A surface made largely of loops, with aromatic rings lying among acidic side chains, poses a double problem. A binder has to cover the nonpolar groups while leaving the carboxylates with either water or a polar partner. The target here, a flavodoxin from an unclassified Psychrobacillus, presents such a surface to a 65-residue minibinder. Every structure and every effect on binding described here comes from computation, and none from experiment.

Target sequence: MKAIICYLSYSGNTEEIAELLQNQLENSEYQVEIYCIGIGVLPDLQLYDLVFLGTFTWDQGGIPDEMKDFLRDLGYRPENSYIFGSGDTQFGGDELFCGAVDKLVCYCNSSYQGLKIEQSPRGSQEKIVTKWLEGVLNHAKGKNIRTKKSKQINRNI

Starting binder sequence: MTIREQIEKLIKKARKREQAEVDRKEELAKNGEISAEKAERLIDYFHRMGKYSEEGYQRILEKNQ

Folding the sequences together gives this model.
Amino acid sequence: MKAIICYLSYSGNTEEIAELLQNQLENSEYQVEIYCIGIGVLPDLQLYDLVFLGTFTWDQGGIPDEMKDFLRDLGYRPENSYIFGSGDTQFGGDELFCGAVDKLVCYCNSSYQGLKIEQSPRGSQEKIVTKWLEGVLNHAKGKNIRTKKSKQINRNI
Amino acid sequence: MTIREQIEKLIKKARKREQAEVDRKEELAKNGEISAEKAERLIDYFHRMGKYSEEGYQRILEKNQ
């Protein structure tokens, strides 16, 4: 099973989340690829069983320009991606906290909640990351079961 | 485009975005929409973001050389 983590990070907070996810995914039998958005060859996300998109939130709850450029360059909507990110409540309060995560969840038509971390994932927030990924893996198993049922029904018609 | 060229472009874009936010916060303070103290804090934050972006991308460049 293959996973890709595409992330954008300035201060390193979102990068730390990506590293925690990578370590836990590798412990769960996934081969993990890391893509730092904008650097290197644009990946084909369709080659992966799990796709993670990691962002920070810009002023006014916005998605960073580098993430917008990445989504445009893909040429398709990365549907069913799992979204994570870091934020800072000092610069928008609760209403704007991790607003980029919410926007990406909407854009990707994600059926699973996004992960929102205040600044660094260190300390008690590591448990939040771990629990979220457990939920992701359970959600992905349920989706695979539904996909197999749909294919089996179509063959019987 | 080389990895170095890609990273240099990303740094330039991040610094341009930093300056645009700084200019915007200065304008808001001039118009009385935010206090001078709040503008100063936000400007400091965006300057730190620009510094962090340059340091972060430079670290990635060094790993790829």

The binder meets the site with two helices. On the first, Ile3, Ile7 and Leu10 gather around the target's Ile39, while Lys13, Arg17, Arg24 and Lys25 pair with target carboxylates. On the second, Tyr45, Phe46, Met49 and Tyr57 cover an aromatic patch that includes the target's Tyr10, Trp58 and Phe91. Each step edits the binder and is compared with the baseline, the best design up to that point.

The first step puts glutamate in place of Ser53, on the second helix, and predicted binding is reduced. The serine rests against the target's Tyr10. The model finds no reliable placement for the variant, so its contacts are unknown, but a longer, charged side chain may be hard to accommodate beside that ring. The edit is dropped.

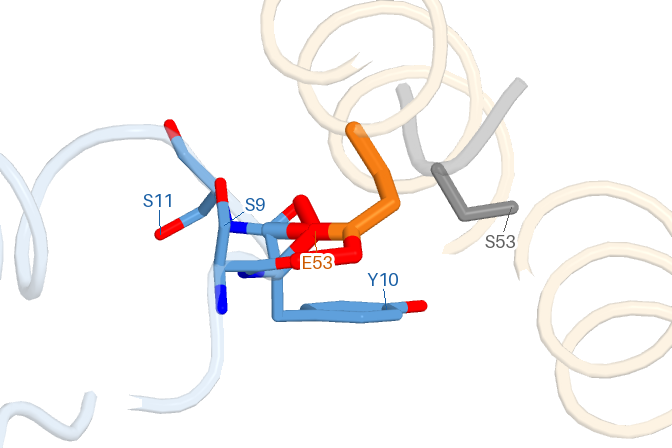
Glutamate in place of Ser53 near the target's Ser9, Tyr10 and Ser11, with the old side chain gray, the new one orange and target residues blue. Dashes in these pictures mark polar contacts in a single prediction; the text follows the consensus of the predictions, so the two can differ.

Phenylalanine in place of Ile60 is computed to be unfavorable. Near the end of the second helix, Ile60 lies against the target's Ile39, and with the ring there the binding geometry becomes uncertain. Both side chains are nonpolar, which suggests that shape matters here. The isoleucine stays.

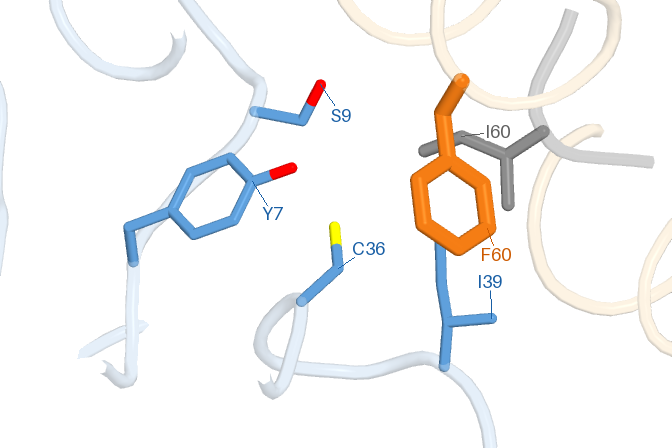
Phenylalanine in place of Ile60, with the target's Tyr7, Ser9, Cys36 and Ile39.

The next step combines glutamate in place of Lys13, tyrosine in place of Phe46 and phenylalanine in place of Tyr52. By the model, this variant is less likely to bind, and it cannot be positioned reliably. In the baseline, Lys13 forms a salt bridge with the target's Asp69, Phe46 covers the target's Trp58 and Asp59, and Tyr52 meets the target's Ser11. Reversing a charge opposite an aspartate is a plausible cause, though the effects cannot be separated. None is kept.

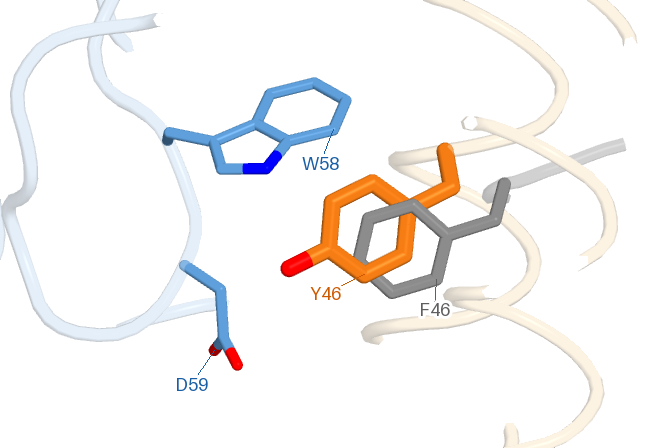
Tyrosine in place of Phe46, with the target's Trp58 and Asp59.

Phenylalanine in place of Gln6, isoleucine in place of Ser53 and lysine in place of Arg59 are together predicted to destabilize the complex severely. No dependable structure results. Phenylalanine cannot reproduce the hydrogen bond from Gln6 to the backbone of the target's Gly40, isoleucine adds bulk beside the target's Tyr10, and lysine may alter the salt bridge to the target's Glu15. Any of these could contribute, and the baseline stands.

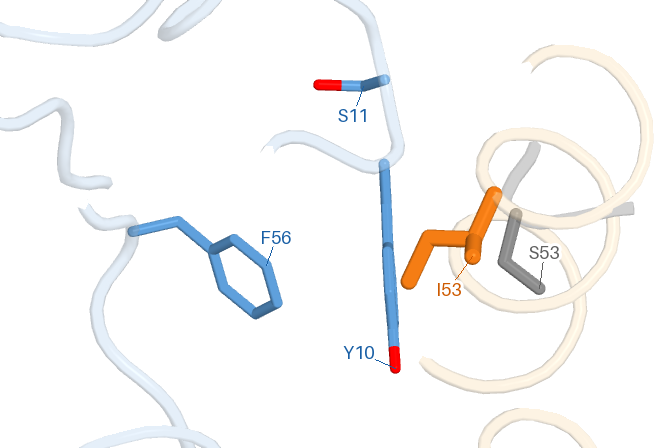
Isoleucine in place of Ser53, overlaid on the earlier pose, with the target's Tyr10, Ser11 and Phe56.

With tyrosine in place of Phe46 as the only edit, predicted binding is essentially unchanged. The ring still lies on the target's Trp58, while its packing against the target's Asp59 gives way to a hydrogen bond. That bond may only repay the cost of taking water away from the two polar groups. Phenylalanine is retained.

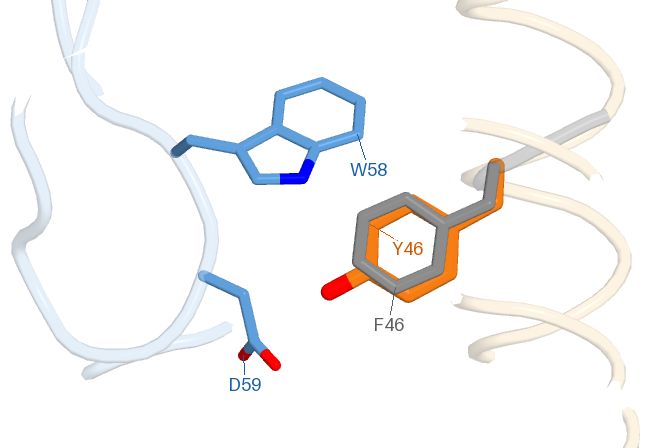
Tyrosine in place of Phe46, beside the target's Trp58 and Asp59.

Methionine in place of Ile7 makes the design less likely to bind, by the model. Ile7 sits on the first helix against the target's Ile39, and the variant has no well-defined position on the target. A flexible, unbranched chain may fill this spot less well than a compact, branched one. The edit is set aside.

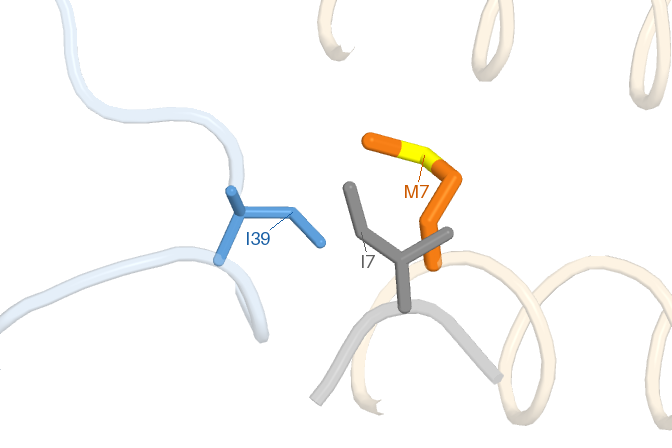
Methionine in place of Ile7, with the target's Ile39.

Serine in place of Glu21, farther along the first helix, is computed to be favorable. The glutamate packs against the target's Trp58 and hydrogen-bonds to it, but also holds a negative charge close to the target's Asp59. Serine keeps both interactions with the tryptophan and carries no charge, so relief of repulsion is the likely explanation. This design becomes the baseline.

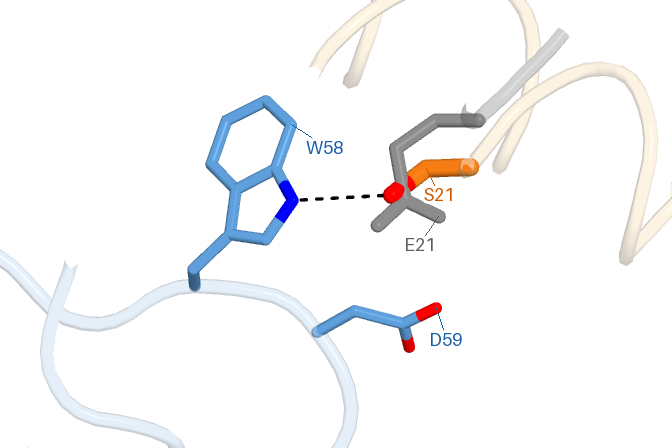
Serine in place of Glu21, with the target's Trp58 and Asp59.

Asparagine in place of Gln6 sharply reduces predicted binding. In the baseline, the glutamine lies along the target's Ile39 and reaches the backbone of the target's Gly40. Asparagine offers the same amide on a chain one carbon shorter, perhaps too short for these contacts, although the resulting complex is too uncertain to confirm this. Gln6 remains.

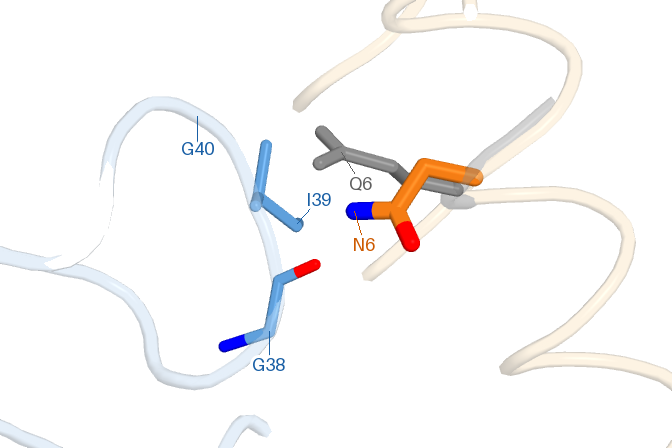
Asparagine in place of Gln6, overlaid on the earlier pose, with the target's Gly38, Ile39 and Gly40.

Valine in place of Ile60 is predicted to be strongly destabilizing. Valine keeps the branching but has one carbon fewer to offer the target's Ile39, and the model no longer settles on an arrangement. Since the larger phenylalanine also fares poorly, this position appears to need a close fit in both size and shape. The baseline keeps Ile60.

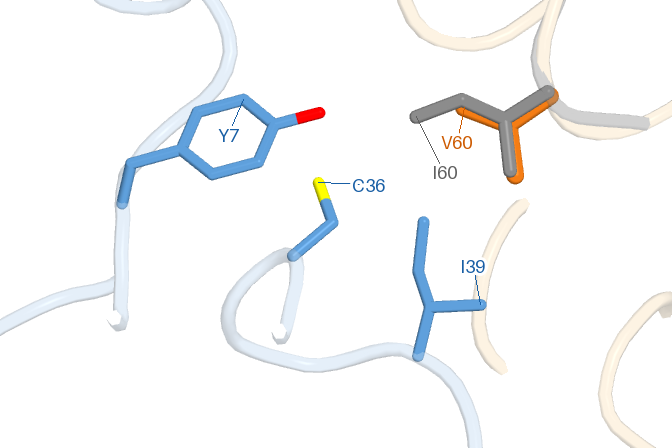
Valine in place of Ile60, overlaid on the earlier pose, with the target's Tyr7, Cys36 and Ile39.

Tyrosine in place of Phe46, now on the baseline carrying Ser21, is computed to be highly unfavorable and is rejected. Phe46 still covers the target's Trp58 and Asp59, while the variant yields no trustworthy structure. The contacts do not explain the difference from the earlier, neutral result. Positions 21 and 46 face the same target residues, however, so the effect of one may depend on the other.

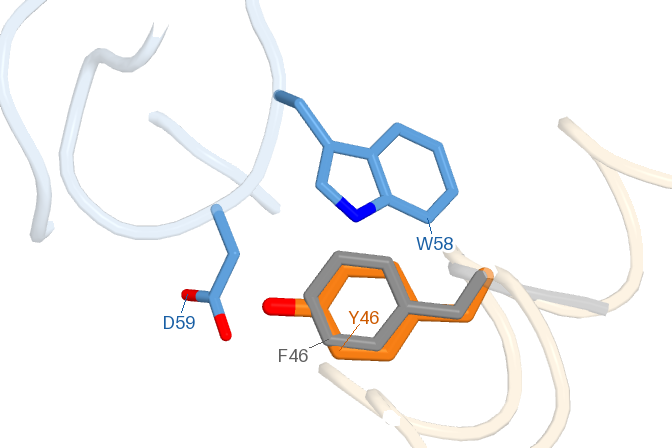
Tyrosine in place of Phe46, overlaid on the earlier pose, with the target's Trp58 and Asp59.

Histidine in place of Phe46, isoleucine in place of Tyr57 and phenylalanine in place of Ile60 give a design that the model finds far less likely to bind and cannot place with confidence. The edits make the ring over the target's Trp58 more polar, remove the ring that meets the target's Ser9 and Ile39, and reshape a second contact with that isoleucine. The last of these is unfavorable alone in the starting design, but its share here is unknown. All are discarded.

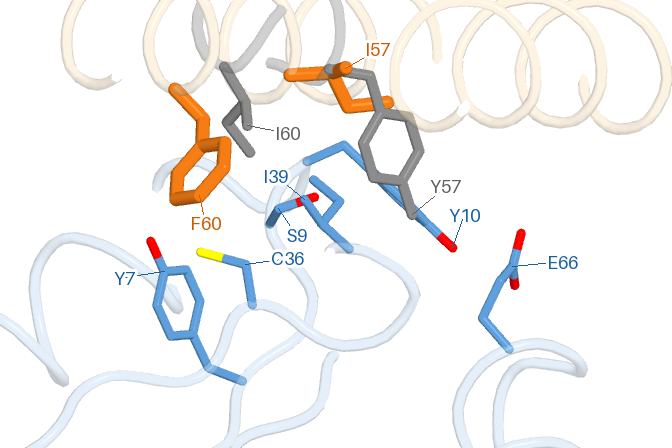
Phenylalanine in place of Ile60 and isoleucine in place of Tyr57, with the target's Tyr7, Ser9, Tyr10, Cys36, Ile39 and Glu66.

With glycine in place of Ser53, predicted binding is greatly improved. The serine has no consistent target contact in this baseline, and glycine only grazes the target's Tyr10. New packing appears elsewhere: Ala14 on the target's Tyr10, Arg17 on the target's Pro64 and Phe46 on the target's Phe91. Removing the side chain probably lets the helices settle closer, which fits the poor results of variants with larger residues here. Although glycine usually costs a helix some stability, this design is the new baseline.

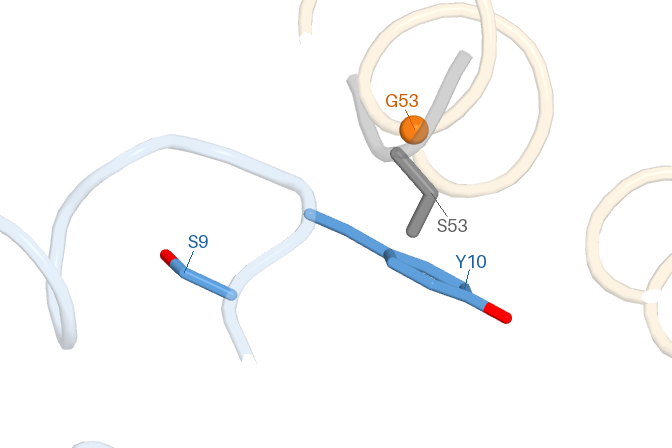
Glycine in place of Ser53, with the target's Ser9 and Tyr10.

Arginine in place of Lys38, early in the second helix, has no appreciable effect on predicted binding. The lysine makes no lasting contact with the target, and the arginine merely brushes the target's Phe91, apparently too lightly to matter. The baseline does not change.

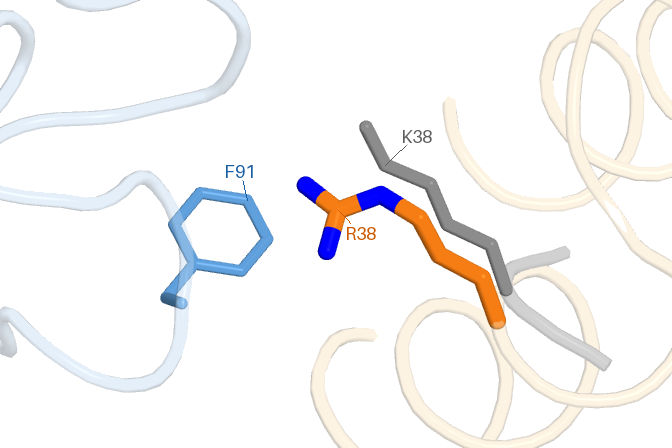
Arginine in place of Lys38, with the target's Phe91.

Another step brings leucine in place of Ile3, tryptophan in place of Gln6 and aspartate in place of Glu18. The combination is computed to be very unfavorable, and its mode of binding is unresolved. Ile3 and Glu18 make only glancing contact with the target's Ile39 and Trp58, respectively, whereas Gln6 both packs on that isoleucine and bonds to the target's Gly40 backbone. Losing the glutamine is therefore the leading suspect, though it is not isolated here. Nothing is carried forward.

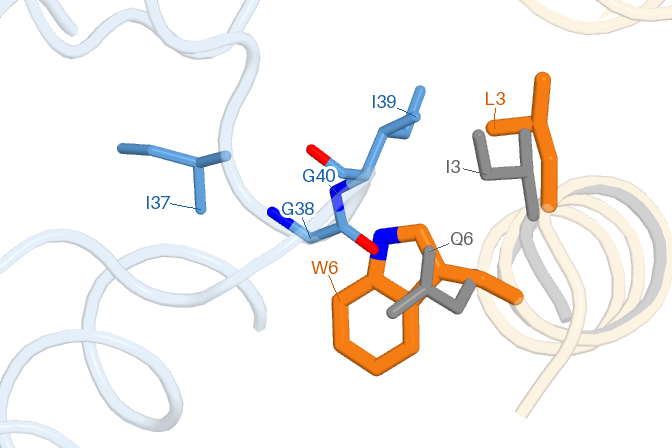
Tryptophan in place of Gln6 and leucine in place of Ile3, overlaid on the earlier pose, with the target's Ile37, Gly38, Ile39 and Gly40.

Methionine in place of Lys13, arginine in place of Lys38 and asparagine in place of Gly56 are jointly predicted to stabilize the complex. Position 13 gives up its salt bridge to the target's Asp69, keeps its packing on the target's Glu66 and adds packing on the target's Asp65. Where the old residues had no stable contacts, Arg38 hydrogen-bonds to the backbone of the target's Phe91 and Asn56 to that of the target's Ser9. Elsewhere, Ser21 gains a hydrogen bond to the target's Asp59, Tyr57 gains one to the target's Glu66, and Leu10 packs on that same glutamate. Arg38 alone is neutral, so the gain presumably needs at least one of the other edits. All three enter the baseline.

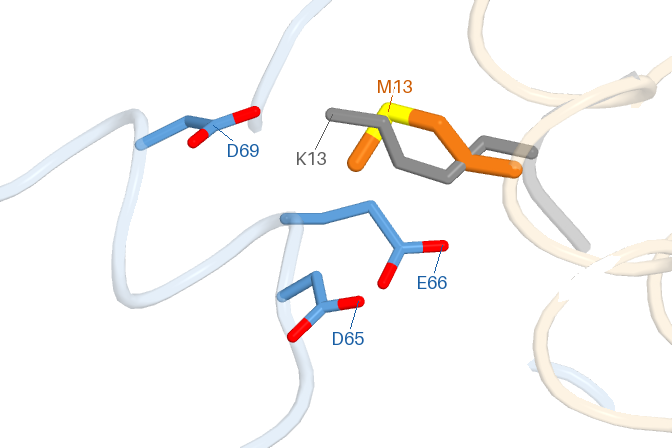
Methionine in place of Lys13, with the target's Asp65, Glu66 and Asp69.

Predicted binding is much reduced by methionine in place of Ile7, arginine in place of Leu10 and lysine in place of Arg38. No credible complex emerges. Ile7 and Leu10 both cover the target's Ile39, and Leu10 also meets the target's Gly38 and Glu66. Arginine could in principle pair with that glutamate, but would bring charge into a nonpolar cluster, while lysine may lose the backbone bond at the target's Phe91. The cause cannot be narrowed to one edit, and the set is dropped.

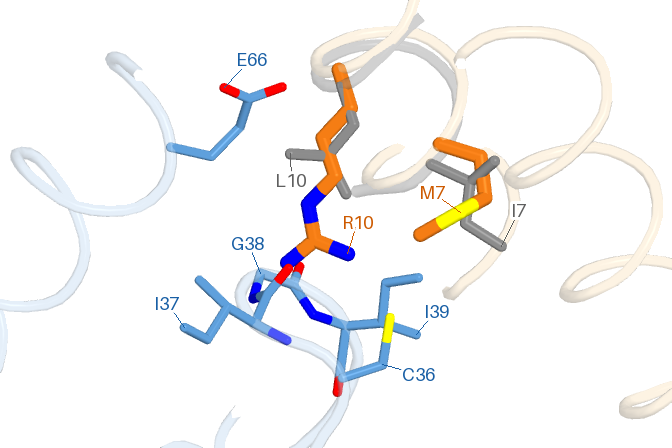
Arginine in place of Leu10 and methionine in place of Ile7, overlaid on the earlier pose, with the target's Cys36, Ile37, Gly38, Ile39 and Glu66.

Methionine in place of Phe46, phenylalanine in place of Tyr52 and proline in place of Arg59 leave the design much less likely to bind, by the model. Met46 packs on the target's Trp58 and Phe91 but no longer on the target's Asp59, and Phe52 keeps the contact with the target's Ser11. Pro59 loses the salt bridge to the target's Glu15 and, lacking a backbone NH, may distort the helix. Arg38 and Leu42 let go of the target's Phe91, and Arg17 leaves the target's Pro64. New packing by Ile3, Arg17 and Ser21 apparently does not compensate. No single edit can be blamed, and none is adopted.

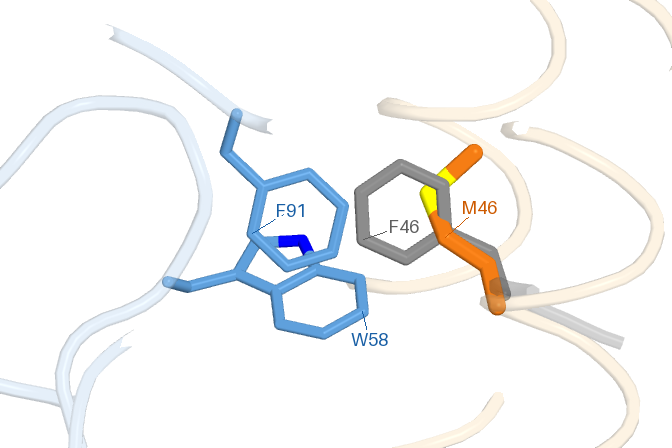
Methionine in place of Phe46, with the old binder overlaid on the new pose, beside the target's Trp58 and Phe91.

The best design overall carries Met13, Ser21, Arg38, Gly53 and Asn56. Its interface is modelled with confidence, and its predicted binding is greatly improved over the start.

Final binder sequence: MTIREQIEKLIKMARKREQASVDRKEELAKNGEISAERAERLIDYFHRMGKYGEENYQRILEKNQ

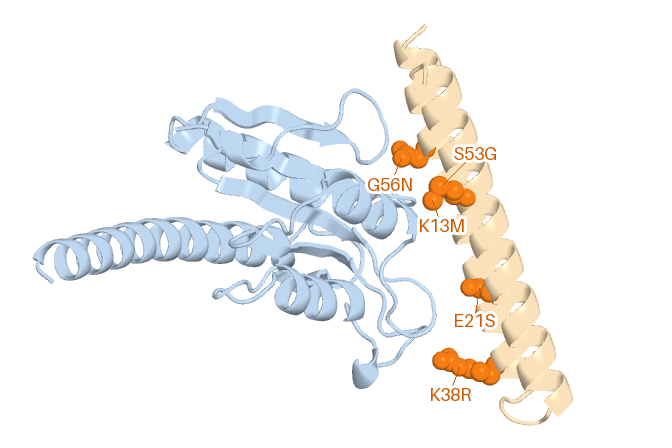
The whole final complex, with the target pale blue, the binder pale orange and side chains that differ from the start shown as orange spheres.

Around the target's Ile39, the predictions favor a closely fitted nonpolar cluster of Ile7, Leu10, Tyr57 and Ile60, with Gln6 reaching the neighboring backbone. Even conservative replacements at positions 6, 7 and 60 are computed to be costly. Over the target's aromatic patch, they favor keeping Leu42, Tyr45, Phe46 and Met49, with phenylalanine safer than tyrosine at position 46. Beside the target's Tyr10, they favor glycine at position 53, where bulk and charge are best avoided.

The target's carboxylates are met by Arg17, Lys25 and Arg59, and the predictions favor a small, neutral hydrogen-bonding residue over an acid at position 21, near the target's Asp59. Not every salt bridge appears necessary, since the best design has methionine at position 13. That residue and the backbone hydrogen bonds from Arg38 and Asn56 are supported only as a group. Overall, the predictions favor snug nonpolar packing, room for the target's rings, and polar partners that keep negative charge away from its acidic groups.